# Side-chain changes in a minibinder against a DUF86 protein

The target was a bacterial DUF86 domain-containing protein.

Target sequence: MTQKEDTVYLRHISEAIEQINEYLCGVSHQQFSDTKLFQDGVIRQLEIIGEATKNLSELTRRSAPDVPWRSMAGMRDKLIHQYFGVDIDAVWSTATQDLPNLRQKIKTLLDRKS

Starting binder sequence: GLRRAHERAIRDIIQDPPIMVFVMRLSSAMANGTALSDETLALLRKVTPRALRAVEEFVAAYRRAVRRGEPPTKQQRTLARILEEFLRIYYQ

Predicted complex (target, then binder):
């Protein structure tokens, strides 16, 4: 992938993280656990993050080694159990704990490339 | 039936971020007994006809199932409570 296309994928990642943050604002863990729509909506955004990350050039990934690119690329797959389906508590933890730490890192990388 | 309508509603709402955000804010407001903000209410202008139709079809299927004595799942009841309130607000 070219360097120009990396900016598009980084924007998709940033937008998906912001969308999850917007979705979950004011939502409790119990509401999330009870509502398939909320679970599936967040999972969809995690899929978008994973796909966009897989399309980033190695050059871009090497320029920001503090970002966990491998974990981001496999984000959906680690949350889906073959026998038990989706691990809802892990989705919640990823969305509420892991993604906020990534948000600023991705924005900083986007600012450097603009 | 109800199962298919539930699946279609989830799919179509997810594809429409304004209705998705609205529904999540509404669920929180219902749980907390609070009012929706003007910013949240403004999202209603952005709801697509496809998403609205999927919501209406699900709610209609849900009501038919209840009238027939066919027990909805907990997930279906939870979503129905939220989407019935959405439709009430949307058509005010």
């Amino acid at each position: 992938m070219t360097q120009k296309e990396d900016t598009v994928y980084l924007r998709h990642i940033s937008e998906a993280i912001e969308q999850i943050n917007e979705y979950l604002c004011g939502v409790s863990h119990q509401q999330f656990s009870d509502t398939k729509l909320f679970q599936d909506g967040v999972i969809r955004q995690l899929e978008i993050i994973g796909e966009a990350t897989k399309n980033l050039s190695e050059l871009t990934r090497r320029s920001a080694p503090d970002v966990p690119w491998r974990s981001m690329a496999g984000m959906r797959d680690k949350l889906i159990h073959q026998y038990f389906g989706v691990d809802i508590d892990a989705v919640w933890s990823t969305a509420t704990q892991d993604l906020p730490n990534l948000r600023q890192k991705i924005k900083t990388l986007l600012d450097r490339k603009s | 039936g109800l199962r298919r309508a539930h699946e279609r509603a989830i799919r179509d709402i997810i594809q429409d971020p304004p209705i998705m955000v609205f529904v999540m804010r509404l669920s929180s407001a219902m749980a907390n007994g609070t009012a929706l903000s003007d910013e949240t209410l403004a999202l209603l202008r952005k709801v697509t006809p496809r998403a609205l139709r999927a919501v209406e079809e699900f709610v209609a299927a849900y009501r038919r199932a209840v009238r027939r004595g066919e027990p909805p799942t907990k997930q279906q009841r939870t979503l129905a409570r939220i989407l019935e309130e959405f439709l009430r607000i949307y058509y005010q």

All structures and outcomes here come from computational prediction and may not match real binding.

## Binder helix 2 and target Glu22 to Cys25

In round 1, p.Arg25Asn was predicted to be tolerated. Binder Arg25, on helix 2, had hydrogen-bonded to the backbone of target Glu22, whereas the shorter asparagine only grazed target Cys25. The bond was apparently dispensable here, but the starting design remained the template, the best design so far and the basis for each change.

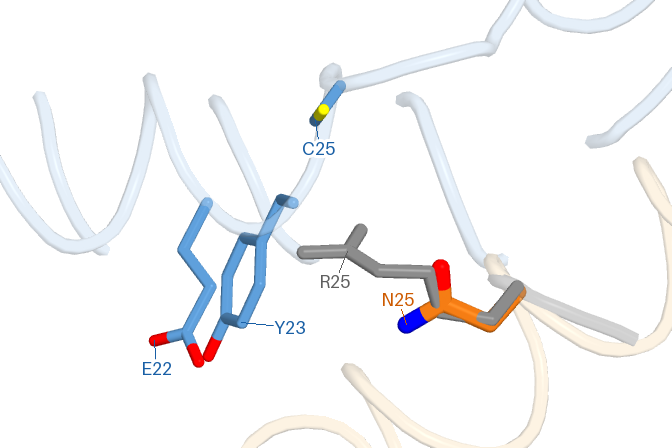
Close-up of p.Arg25Asn near target Glu22, Tyr23 and Cys25, with the old side chain gray, the new one orange and target residues blue. Throughout, dashed lines are the polar contacts of just the one model drawn; only those that persist from model to model count as bonds in the text.

Round 2 introduced p.Arg25Val, and predicted binding was reduced. Valine, short and unable to hydrogen-bond through its side chain, made no lasting target contact. Since asparagine had also lost the Glu22 bond, polarity may have mattered too.

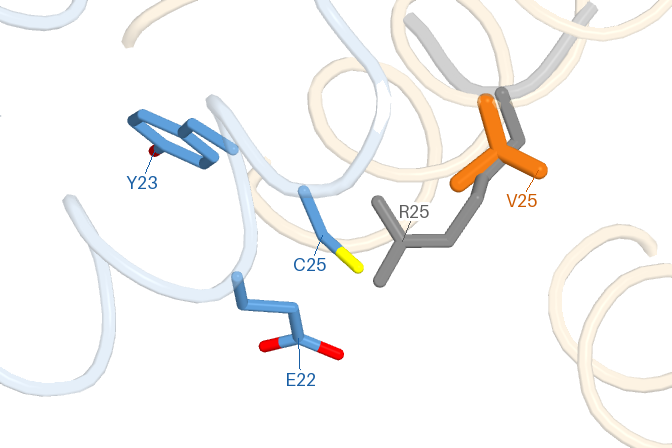
The p.Arg25Val change beside target Glu22, Tyr23 and Cys25.

With p.Arg25Tyr in round 3, the modelled interface deteriorated. Tyrosine merely brushed target Glu22 and Cys25, its rigid ring perhaps unable to aim the hydroxyl at the backbone. Arg25 stayed.

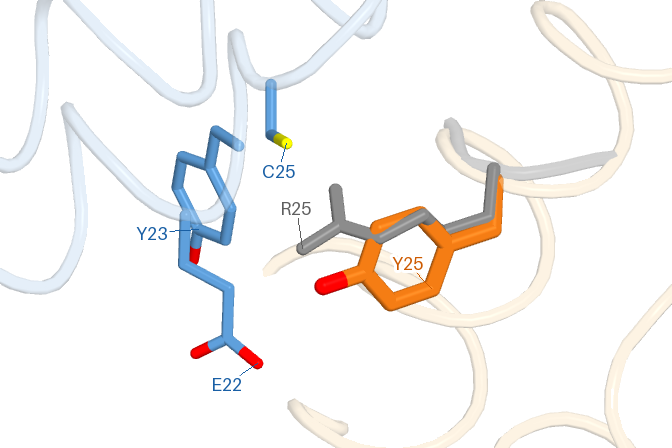
The p.Arg25Tyr change beside target Glu22, Tyr23 and Cys25.

## Around target Leu37, and binder helix 3

Round 4's p.Ile10Val was predicted to be damaging. On helix 1, Ile10 had rested against target Lys36, Leu37 and Asp40. Valine, one carbon smaller, no longer reached Lys36, suggesting that side-chain length was useful here.

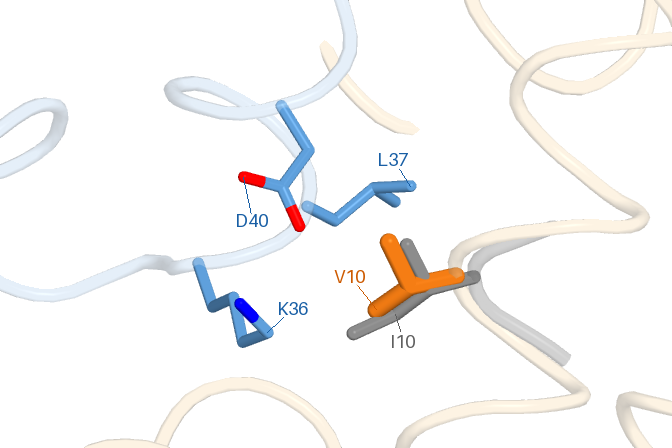
The p.Ile10Val change with target Lys36, Leu37 and Asp40.

In round 5, p.Met20Phe sharply reduced predicted binding. Helix 2's Met20 had nestled against target Tyr23, Leu37 and Phe38. Phenylalanine kept these contacts and added Gly41, but binder Arg25 lost its bond to target Glu22. The bulky ring may have shifted how the helix sat.

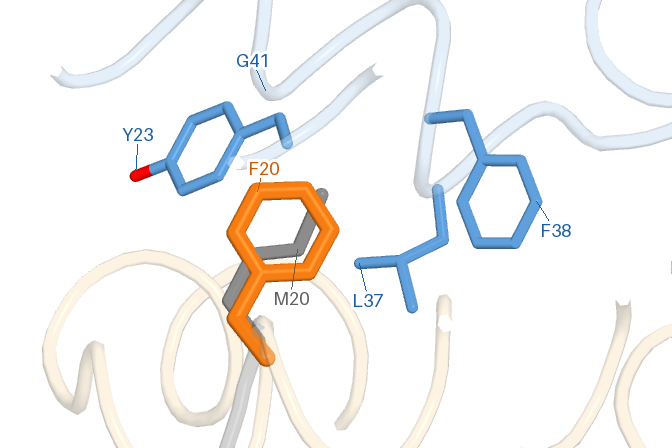
The p.Met20Phe change among target Tyr23, Leu37, Phe38 and Gly41.

Round 6 brought p.Thr40Ala, and predicted binding was improved. Neither side chain at this helix 3 position touched the target consistently, and binder Ile14 lost its packing on target Leu37 and Asp40, so the contacts did not explain the gain. Alanine favors helices more than threonine does and may have steadied the fold. This design became the template.

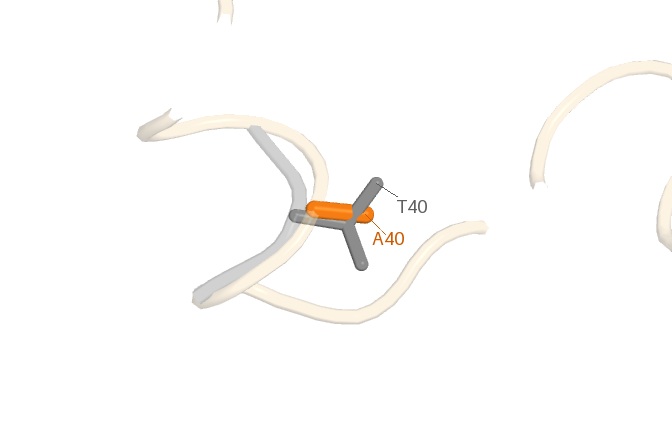
The p.Thr40Ala change, with no target residue close enough to draw.

Predicted binding was unchanged by p.Ile10Met in round 7. Unlike valine, methionine covered target Lys36 as well as Leu37 and Asp40, supporting the idea that reach mattered. Elsewhere, binder Ile14 regained its packing, while binder Lys74 lost a salt bridge that the template had with target Asp34. Ile10 was retained.

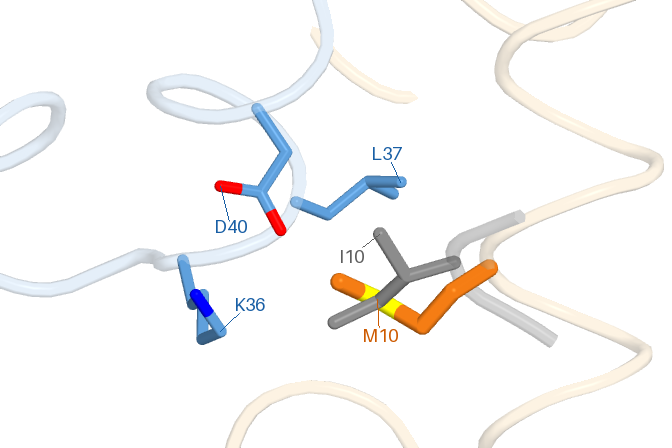
The p.Ile10Met change with target Lys36, Leu37 and Asp40.

## The edges of the interface

Round 8 tested p.Arg25Lys, which was predicted to be damaging. In the current template, Arg25 hydrogen-bonded to the backbones of target Glu22 and Cys25, while lysine scarcely touched Glu22. Positive charge alone seemed insufficient, perhaps because arginine's broad guanidinium group is better at bridging backbone carbonyls.

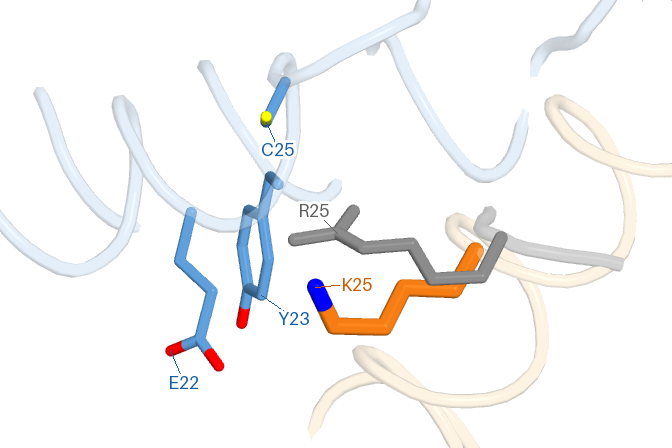
The p.Arg25Lys change beside target Glu22, Tyr23 and Cys25.

In round 9, p.Ile13Phe left the modelled interface about as good as before. Both side chains packed from helix 1 onto target Leu37. There appeared to be room for a ring but no net benefit, and Ile13 stayed.

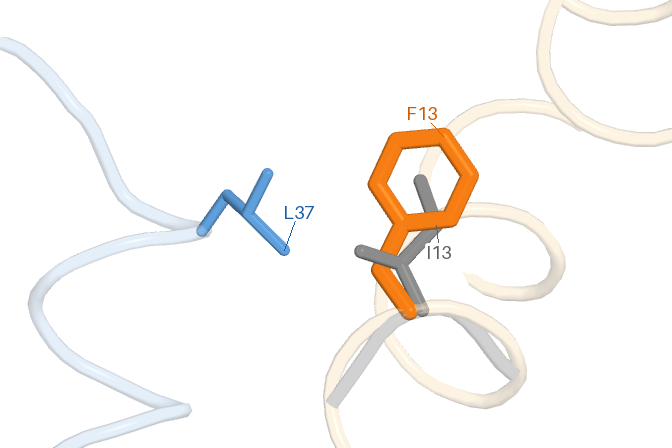
The p.Ile13Phe change next to target Leu37.

The round 10 change, p.Ser28Ala, was predicted to be tolerated. Ser28 on helix 2 had hydrogen-bonded to the backbone of target Gly26; alanine, lacking the hydroxyl, only skimmed Gly26 and Gln31. The bond seemed to contribute little, though the template kept serine.

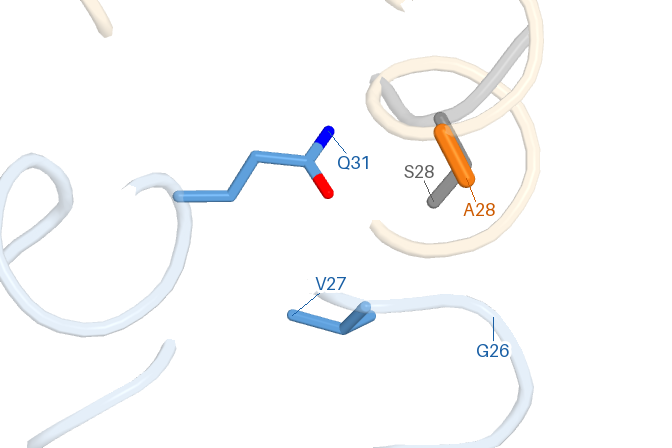
The p.Ser28Ala change near target Gly26, Val27 and Gln31.

After p.Gln75Asn in round 11, predicted binding was unchanged. From helix 5, Gln75 had bonded to the backbones of target Asp34 and Lys36 and leaned on Thr35 and Lys36. The shorter amide hardly reached them, suggesting these contacts were also expendable. The change was not adopted.

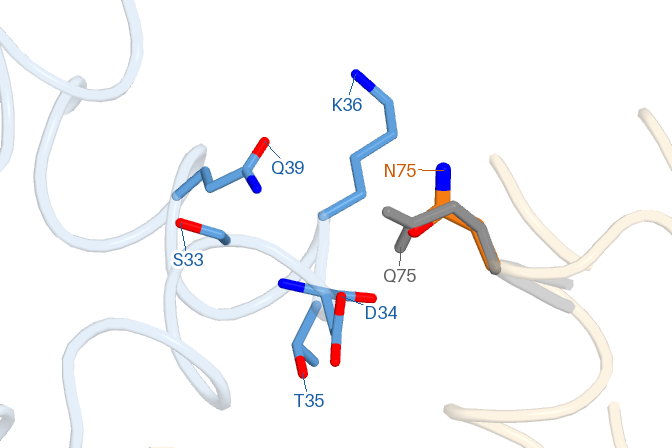
The p.Gln75Asn change near target Asp34, Thr35 and Lys36.

Round 12's p.Arg25Leu made the modelled interface deteriorate severely. Leucine gave up the bonds to target Glu22 and Cys25 for a faint touch on Cys25. A nonpolar side chain probably had little to offer this polar stretch of backbone.

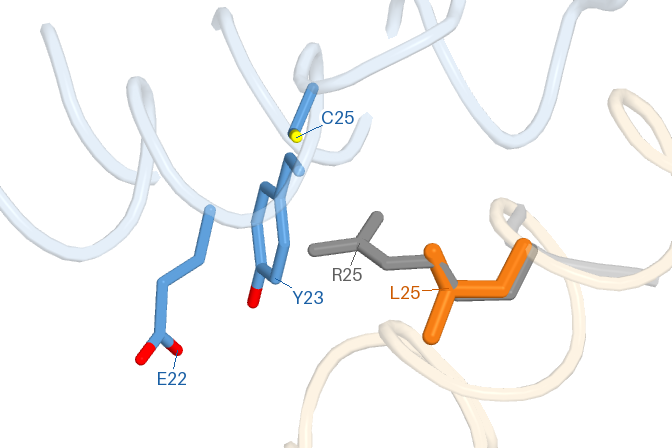
The p.Arg25Leu change beside target Glu22, Tyr23 and Cys25.

## Binder helix 2 opposite target Tyr23 and Phe38

In round 13, p.Met20Leu was predicted to be advantageous. Leucine packed on target Tyr23 and Leu37, as methionine had in the template. Binder Pro17 gained contact with target Tyr23, while binder Met24 lost target Val27. Less flexible than methionine and smaller than phenylalanine, leucine may have fitted more snugly. The change joined p.Thr40Ala in the new template.

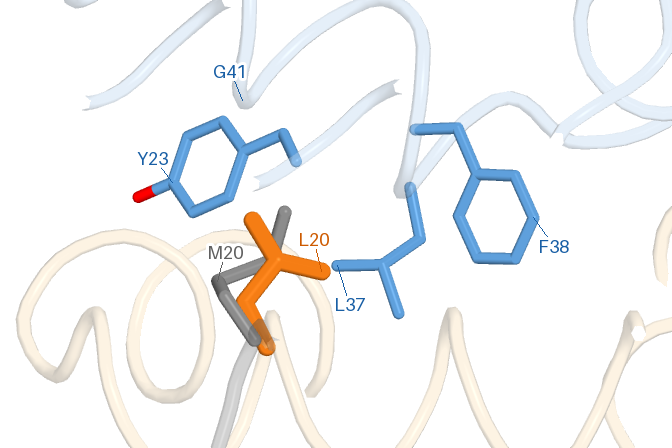
The p.Met20Leu change among target Tyr23, Leu37, Phe38 and Gly41.

Predicted binding was greatly reduced by p.Pro17Gln in round 14. Pro17, early in helix 2, had lain against target Gln19 and Tyr23; glutamine kept only Gln19, and binder Arg25 lost its bond to target Cys25. Proline's ring may have both covered the tyrosine and fixed the start of the helix.

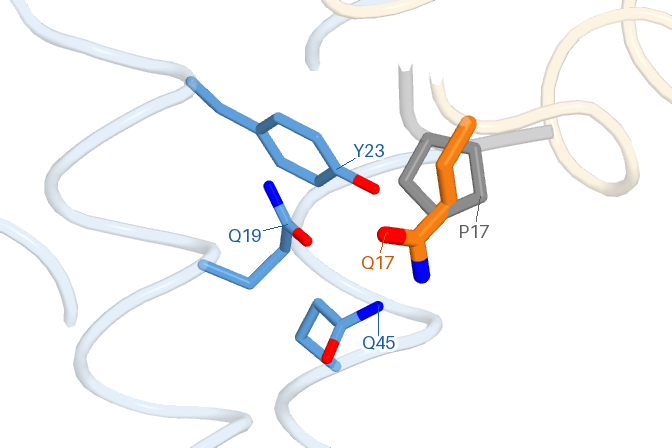
The p.Pro17Gln change near target Gln19, Tyr23 and Gln45.

Round 15 introduced p.Val23Tyr, predicted to be strongly damaging. Binder Val23 had touched target Phe38, and tyrosine reached Leu37 as well. However, binder Ile10 lost target Lys36, and the hydrogen bonds from binder Arg25 to target Cys25 and binder Ser27's backbone to target Gln31 disappeared. The ring may have wedged the surfaces apart.

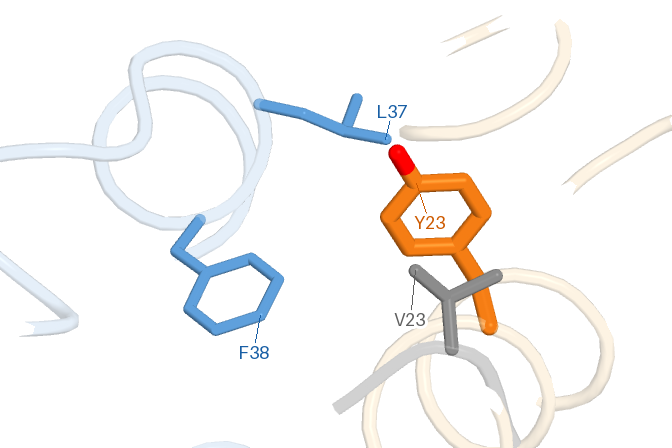
The p.Val23Tyr change against target Leu37 and Phe38.

With p.Arg25Phe in round 16, the modelled interface deteriorated markedly. Phenylalanine packed on target Cys25 but could not replace arginine's hydrogen bonds, and binder Pro17 slipped off target Tyr23. Hydrophobic contact again seemed a poor substitute, and the template stood.

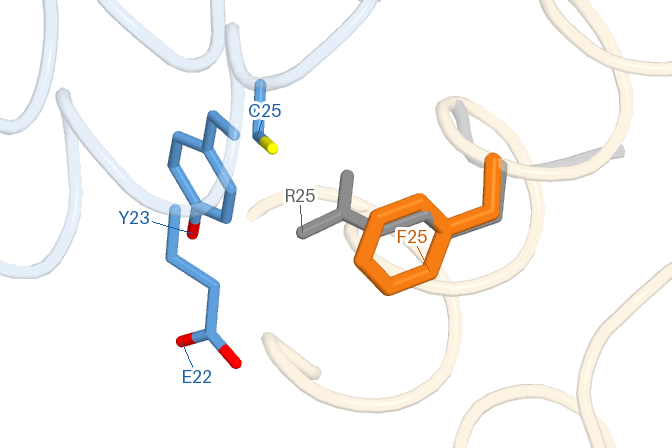
The p.Arg25Phe change beside target Glu22, Tyr23 and Cys25.

## Binder helices 1, 2 and 5

Round 17's p.Ile14Val left predicted binding unchanged. Ile14 on helix 1 had packed on target Gly41, and valine also met Asp40 and Arg44. Contacts here had come and gone across the rounds, suggesting a loose fit. Isoleucine was kept.

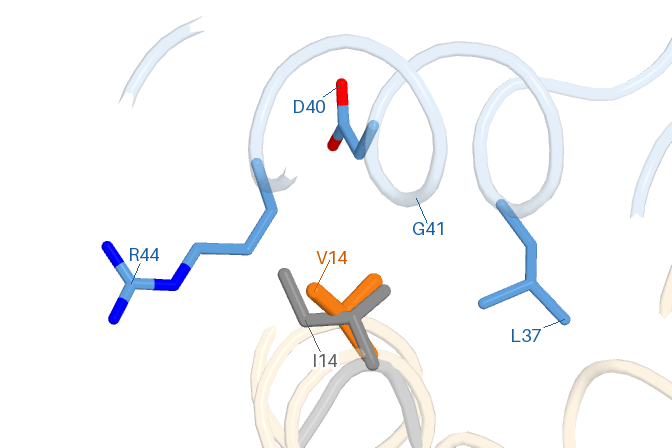
The p.Ile14Val change near target Asp40, Gly41 and Arg44.

In round 18, p.Leu20Ile greatly reduced predicted binding. Isoleucine held on to target Tyr23 but lost Leu37. It is the same size as leucine but branches closer to the backbone, so shape probably decided whether the side chain could span both residues. Leu20 remained.

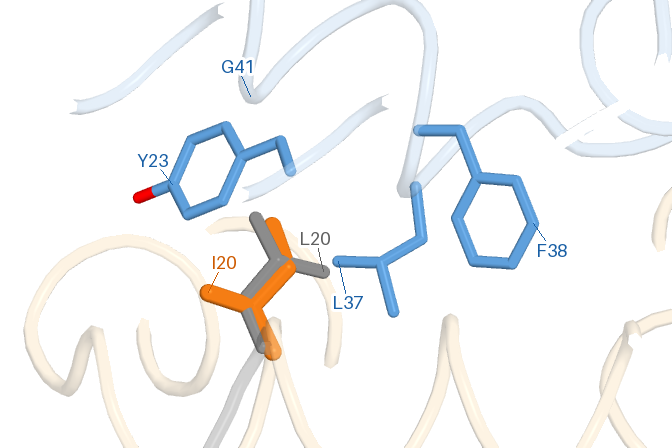
The p.Leu20Ile change among target Tyr23, Leu37, Phe38 and Gly41.

For round 19, p.Gln76Glu was predicted to be tolerated. Neither residue at this helix 5 position made a stable target contact, which probably explained why the added negative charge mattered little. The template was left as it was.

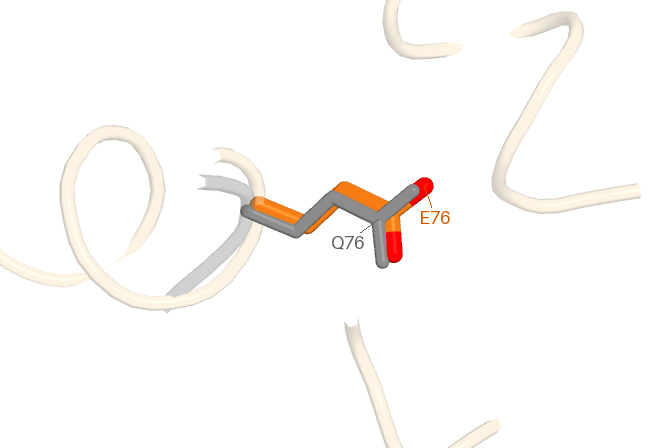
The p.Gln76Glu change, with no target residue close enough to draw.

## What the target wanted from a binder

The best design was the round 13 template, carrying p.Thr40Ala and p.Met20Leu. Its predicted binding was greatly improved over the start, and its interface was modelled with confidence.

Final binder sequence: GLRRAHERAIRDIIQDPPILVFVMRLSSAMANGTALSDEALALLRKVTPRALRAVEEFVAAYRRAVRRGEPPTKQQRTLARILEEFLRIYYQ

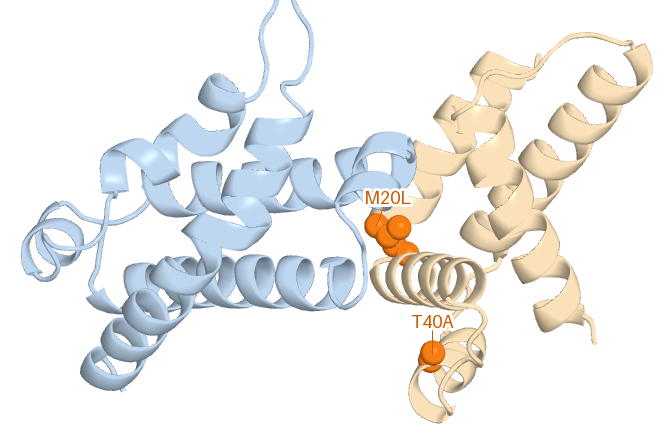
The final complex, with the target pale blue, the binder pale orange and the side chains that differ from the start as orange spheres.

The predictions favored closely fitted nonpolar side chains over target Tyr23, Leu37 and Phe38. On binder helix 2, that meant proline at 17, leucine at 20 and a compact valine at 23. On helix 1, position 10 did best with isoleucine or methionine, long enough to reach target Lys36. Binder Val21, Met24, Ser27, Lys74 and Leu79 also contacted the target but were never varied.

Beside the backbone of target Glu22 and Cys25, the predictions favored arginine at binder position 25; only asparagine matched it, and only in the starting design. Binder positions 13, 14, 28, 75 and 76 each tolerated the substitution tried, and alanine was preferred to threonine at 40, away from the target.

The changes to avoid, by these predictions, were aromatic rings at binder positions 20 and 23, isoleucine at 20, glutamine at 17, valine at 10, and lysine, tyrosine or nonpolar side chains at 25. Touching more target residues was no guarantee of better predicted binding.